Researcher: The target is a pyridine nucleotide-disulphide oxidoreductase dimerisation domain-containing protein from Pseudomonadota.

Target sequence: MFTNPPLARVGLSESEARRQGIAVRVAKLPMRNVLRTQATDKTGGFMKVVVAANTDRILGFTMIGSEAGEVMAVIQTAMLAELPHAKLRDAVIAHLTVAEGLGPLLAGVTAQTDLDAVASY

Starting minibinder: HNVDDFIDLFQDILEYVIENYPDDKEKIKQVIYSILQAVEAFAEKHGFDPEVVEKFKKKLEEYLKKLQ

Structure prediction before any mutation:
């Protein structure tokens, strides 16, 4: 055990993506809202996703929390496949699976996309 | 956590990459490797039915063989 709490990160941070000139959408979800079993004393932390605004591809993901490995495996697989965030959102919701927090997280990205489309003028 | 729901999630991701990047064998292989690693971790943690897990892994390994 080497970190407090475990940090898991893949891909670009929000600032790294913006520095590269990539338009991004970002969503963040506290871990206390992810683990509905709620029996754990270690509900601190969050999940954060960075999505390319123009391609809907997941550019990066950061998680602090005790369930990081399981969620990271799903995210990493989706990023390797270049899966659009909306398709991952729908697949997670459809299967009601292990990474249950990803559904609400990714829905937040979609809501921002709708607002940005309206505001692009 | 139902083992079938877990498998179906990864199957959807695999089908996406095959459908959208059919000629990129390296991308498809990397996706399959990522799935195999995840399946091993999930099966151990959640005590999934080993027969179901092995059947899925064998299917993926057979697909990898076709990509070689």
């Amino acid at each position: 055990m080497f970190t407090n709490p475990p940090l898991a990160r893949v891909g670009l941070s929000e600032s790294e993506a913006r520095r590269q000139g990539i338009a991004v959408r970002v969503a963040k979800l506290p871990m206390r809202n992810v683990l509905r079993t709620q029996a754990t004393d270690k509900t601190g932390g969050f999940m954060k996703v960075v999505v390319a605004a123009n391609t809907d591809r997941i550019l990066g993901f950061t998680m602090i929390g005790s369930e990081a490995g399981e969620v990271m495996a799903v995210i990493q697989t989706a990023m390797l496949a270049e899966l659009p965030h909306a398709k991952l959102r729908d697949a997670v919701i459809a299967h009601l699976t292990v990474a249950e927090g990803l559904g609400p997280l990714l829905a937040g990205v979609t809501a921002q996309t709708d607002l940005d489309a309206v505001a692009s003028y | 956590h139902n083992v079938d729901d877990f498998i179906d999630l990864f199957q959807d991701i695999l089908e996406y990459v095959i459908e959208n990047y059919p000629d990129d064998k390296e991308k498809i292989k990397q996706v399959i490797y990522s799935i195999l690693q995840a399946v091993e971790a999930f099966a151990e943690k959640h005590g999934f039915d080993p027969e179901v897990v092995e059947k899925f892994k064998k299917k993926l390994e057979e697909y990898l063989k076709k990509l070689q």

Modeller: Every structure and every effect on binding here is computed from a prediction of the interface, not measured.

Researcher: What happens if the binder takes Y to I at position 16, V to P at 17 and K to E at 27?

Modeller: Predicted binding is greatly reduced, with no reliable pose. In the first helix, Y16 lies against target L83, P84 and K87, and V17 against A81. In the second, K27 pairs with target E82. Proline may disrupt the helix and glutamate may repel E82, but the effects can't be separated.

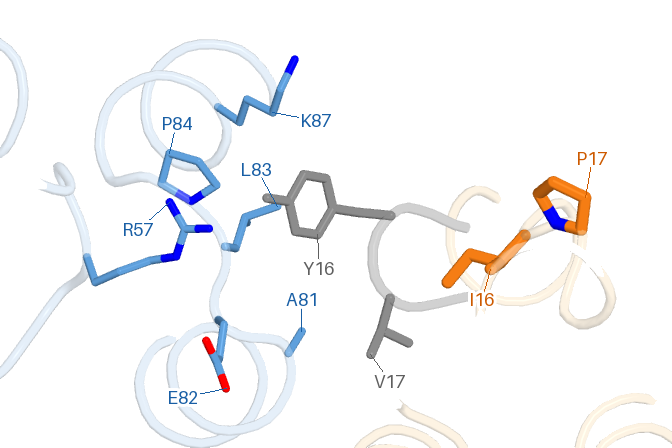
Y to I at 16 and V to P at 17, overlaid on the earlier pose near target A81, L83 and P84, with old side chains gray, new ones orange and target residues blue. These views use one predicted model apiece and draw its polar contacts as dashes; a bond that most other predictions lack is treated as absent in the text.

Researcher: What about I to T at position 13, Y to H at 16 and A to S at 38?

Modeller: This variant underperforms in silico, and its placement is uncertain. I13 originally rests on target T77, while A38 only grazes target A73. All three replacements are more polar, which may weaken the packing.

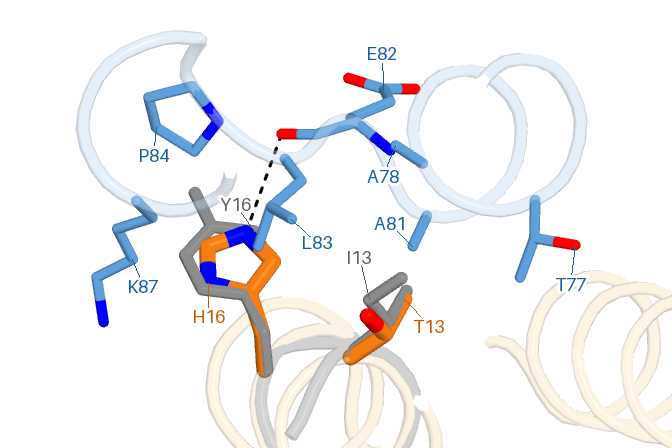
Y to H at 16 and I to T at 13, near target T77, L83 and P84.

Researcher: And Y to H at position 16, with V to L at 17 and I to V at 35?

Modeller: It underperforms badly in silico, without a dependable pose. Leucine might crowd target A81, while valine shortens a second-helix side chain that reaches target T77. Every variant so far changes Y16, but never alone.

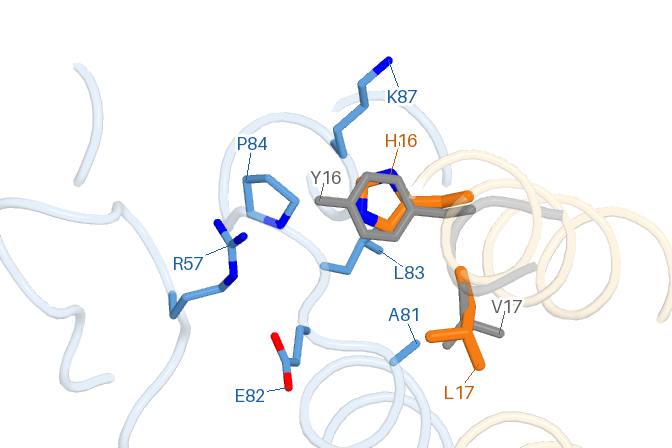
Y to H at 16 and V to L at 17, near target A81, L83 and P84.

Researcher: Suppose we take L to Y at position 9, I to D at 13 and Y to F at 16.

Modeller: Predicted binding is sharply reduced, and no convincing complex forms. L9 fits among target V74, A91, V92 and H95, where tyrosine may be too bulky. Aspartate could also bury a charge near target T77.

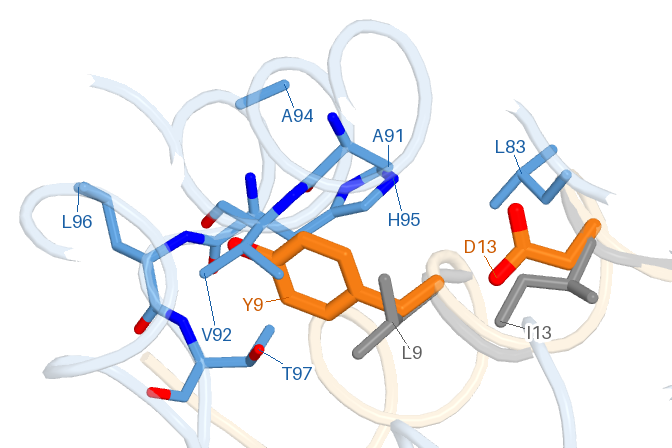
L to Y at 9 and I to D at 13, overlaid on the earlier pose near target A91, V92 and H95.

Researcher: What does Y to N at position 21 do?

Modeller: Predicted binding is reduced. From the loop between the binder's helices, Y21 leans on target E82 and hydrogen bonds to it. Asparagine makes no lasting contact, probably because it is too short.

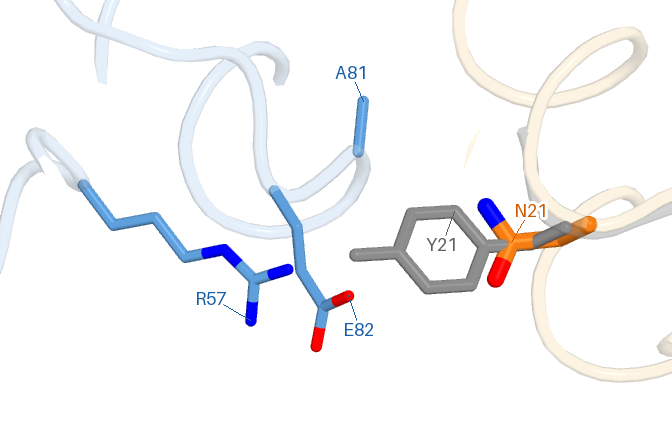
Y to N at 21, near target R57, A81 and E82.

Researcher: How about D to E at position 8, L to R at 9 and F to K at 42?

Modeller: That underperforms by a wide margin in silico, with no trustworthy pose. D8 originally touches target H95, and F42 touches target E70 and V98. Two hydrophobic side chains become charged, and arginine seems especially unsuited to the largely nonpolar patch around binder position 9.

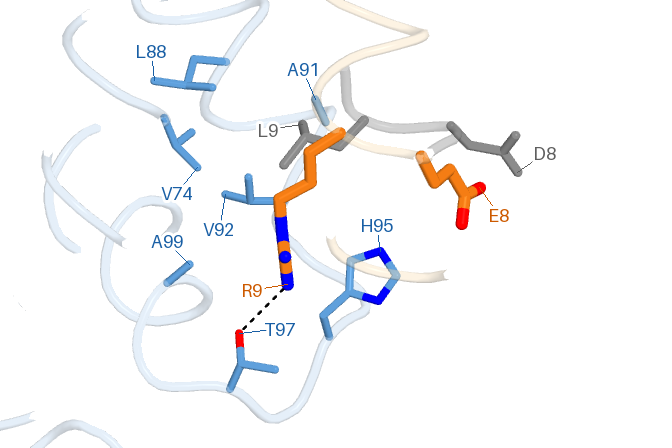
L to R at 9 and D to E at 8, near target V74, V92 and H95.

Researcher: And D to E at position 12?

Modeller: It outperforms the starting binder in silico and becomes the working design. E12, in the first helix, keeps the hydrogen bond to target H95 and adds contact with A91. The extra methylene probably provides the reach while preserving the charge.

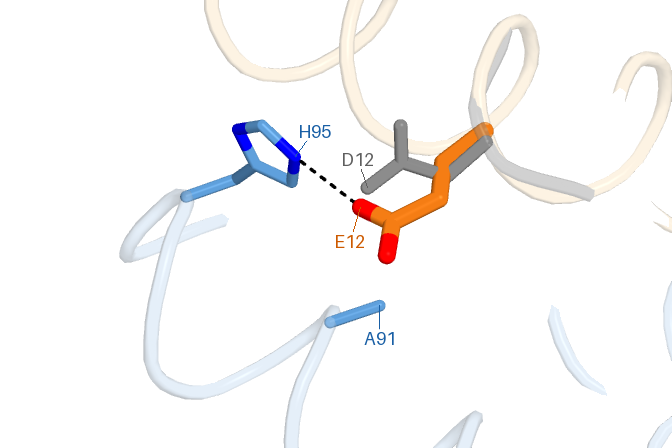
D to E at 12, beside target A91 and H95.

Researcher: What about D to F at position 8, K to M at 27 and S to V at 34?

Modeller: Predicted binding is heavily reduced, and the pose is unresolved. Phenylalanine adds bulk beside target H95, methionine cannot form the salt bridge to target E82, and valine lacks the hydroxyl that bonds to target T77. Any of these could contribute.

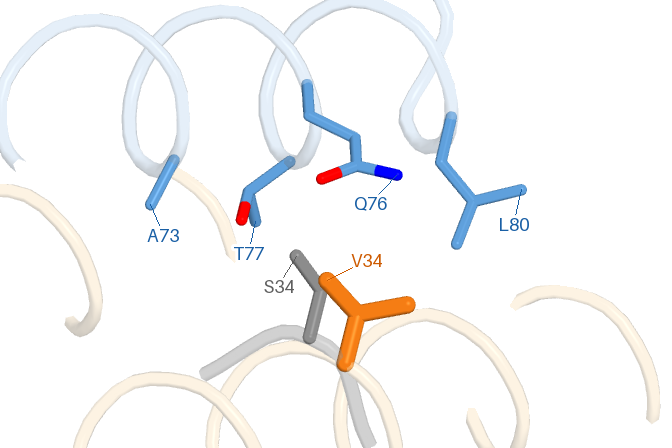
S to V at 34, near target A73, Q76, T77 and L80.

Researcher: Take F to Y at position 6, D to N at 8 and E to N at 15.

Modeller: Predicted binding is improved, so these first-helix edits join the working design. F6 has no consistent contact in the preceding design, whereas Y6 hydrogen bonds to target E70 and touches L96. N8 stays against target H95, and position 15 makes no steady contact either way. Binder L9 also trades target T97 for L96. The new hydroxyl may help, but so might losing two negative charges.

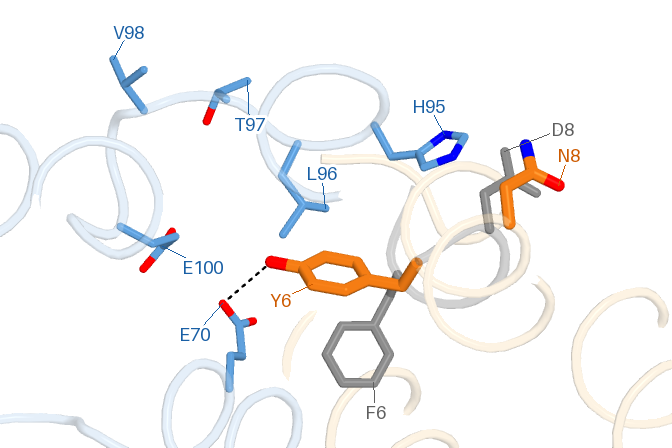
F to Y at 6 and D to N at 8, near target E70, H95 and L96.

Researcher: What follows from F to H at position 10, V to A at 17 and H to R at 46?

Modeller: This variant outperforms the working design in silico and replaces it. In the second helix, H46 hydrogen bonds to target E70, while R46 forms salt bridges with E67 and E70 and touches V98. A long, positive side chain suits that acidic patch, though its contribution isn't isolated. A17 retains target A81, and H10 only skims target V74, where F10 meets both V74 and T77. Binder Y6 and L9 also lose target L96.

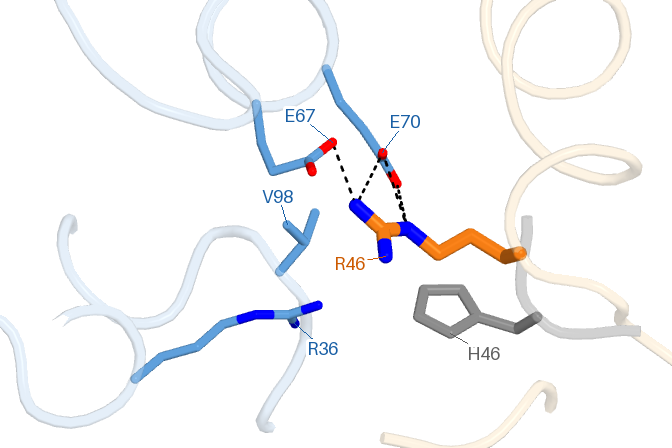
H to R at 46, near target E67, E70 and V98.

Researcher: And D to L at position 5?

Modeller: Predicted binding is reduced. Near the start of the first helix, D5 touches target H95 and L96, but leucine keeps only H95. Binder Y6 gains contacts, while E12, K27 and R46 lose some packing, so the cost may come from a wider shift.

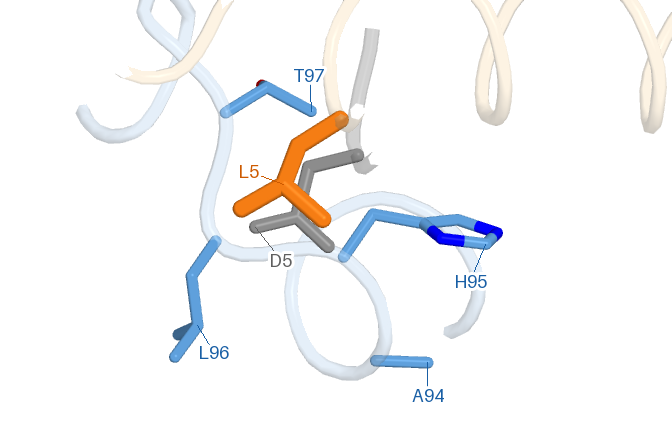
D to L at 5, near target H95 and L96.

Researcher: What about Y to F at position 21?

Modeller: Predicted binding is essentially unchanged, and the working design keeps Y21. Phenylalanine gives up hydrogen bonds to target R57 and E82 but still lies against E82. Together with the asparagine result, this suggests that the ring matters more than its hydroxyl.

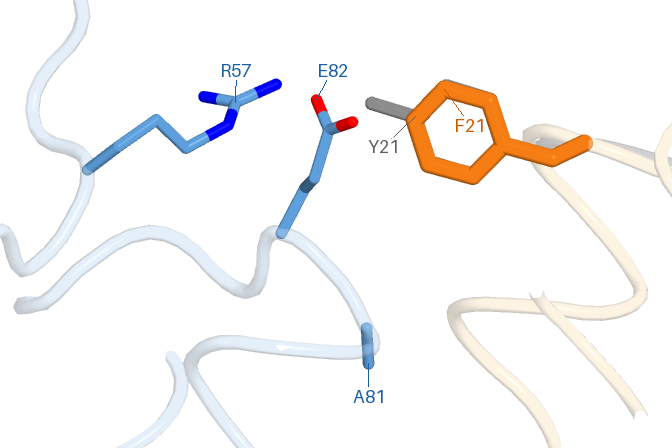
Y to F at 21, near target R57, A81 and E82.

Researcher: Consider D to N at position 5, I to H at 13 and S to L at 34.

Modeller: The variant underperforms severely in silico. N5 hardly reaches target H95. H13 hydrogen bonds to target T77 and the A78 backbone, while L34 spreads across target Q76, T77 and L80 but loses serine's hydrogen bond. The added contacts don't explain the result, although burying a polar histidine may be costly.

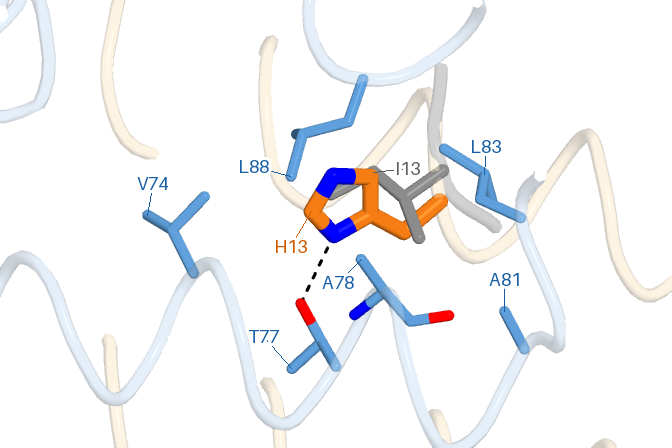
I to H at 13, near target V74, T77 and A78.

Researcher: How about D to T at position 5, Y to N at 21 and K to H at 27?

Modeller: Predicted binding is much reduced. T5 adds a hydrogen bond to the target H95 backbone and contact with T97. However, N21 scarcely meets target E82, and H27 exchanges the E82 salt bridge for target A81 and the L80 backbone. Letting go of E82 is a plausible cause, since N21 also underperforms alone.

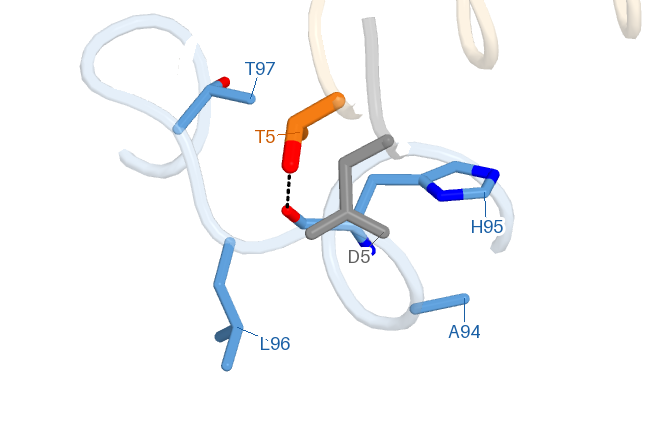
D to T at 5, near target H95, L96 and T97.

Researcher: And L to Q at position 9?

Modeller: It underperforms in silico. Glutamine keeps target H95 and hydrogen bonds to T97, but leaves V74, A91 and V92. One polar bond apparently cannot replace leucine's hydrophobic fit.

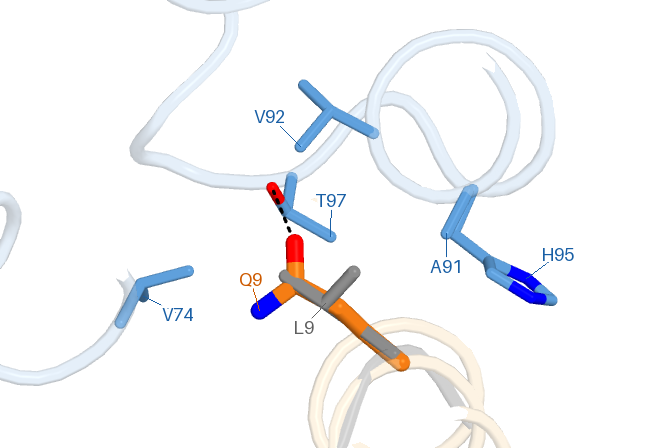
L to Q at 9, near target V74, A91, V92, H95 and T97.

Researcher: What about I to L at position 35?

Modeller: Predicted binding is reduced. Isoleucine sits against target T77, whereas leucine only brushes it, and binder S34 loses its packing there too. The two are the same size, so branching probably matters.

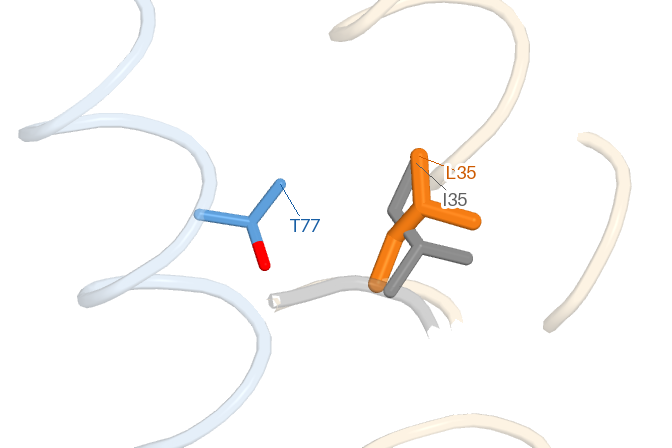
I to L at 35, beside target T77.

Researcher: Which design is best overall?

Modeller: The working design, carrying Y6, N8, H10, E12, N15, A17 and R46. It far outperforms the start in silico, with a confidently predicted interface.

Final sequence: HNVDDYINLHQEILNYAIENYPDDKEKIKQVIYSILQAVEAFAEKRGFDPEVVEKFKKKLEEYLKKLQ

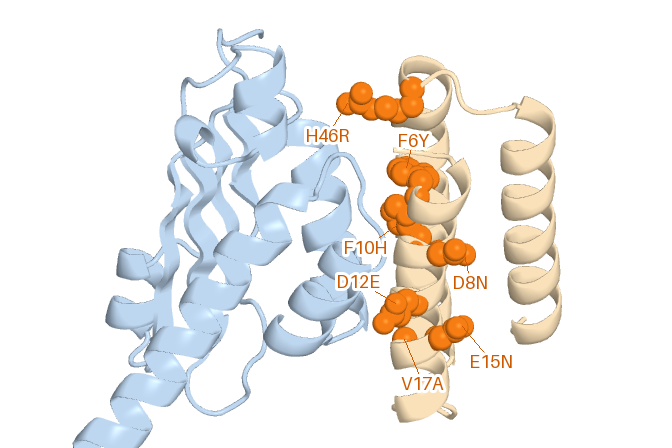
The final complex, with the target pale blue, the binder pale orange and side chains that differ from the start as orange spheres.

Researcher: What does this target want from a binder?

Modeller: The predictions favor a hydrophobic centre with polar edges. Binder L9 fills the patch at target V74, A91, V92 and H95, and I35 fits against target T77. Binder position 12 does better with glutamate's reach to target A91 and H95, position 21 with an aromatic ring against target E82, and position 5 with aspartate than with leucine.

Other features are modelled but not isolated. Binder I13 and S34 flank target T77, Y16 covers target L83, P84 and K87, and F42 rests on target G69 and E70. Positive side chains meet the acidic edges, with binder K27 at target E82, K45 at E67, and R46 at E67 and E70.

The predictions argue against polar or charged replacements for binder L9, a small polar residue at 21, leucine at 35, and giving up the grip on target E82 for extra contacts elsewhere.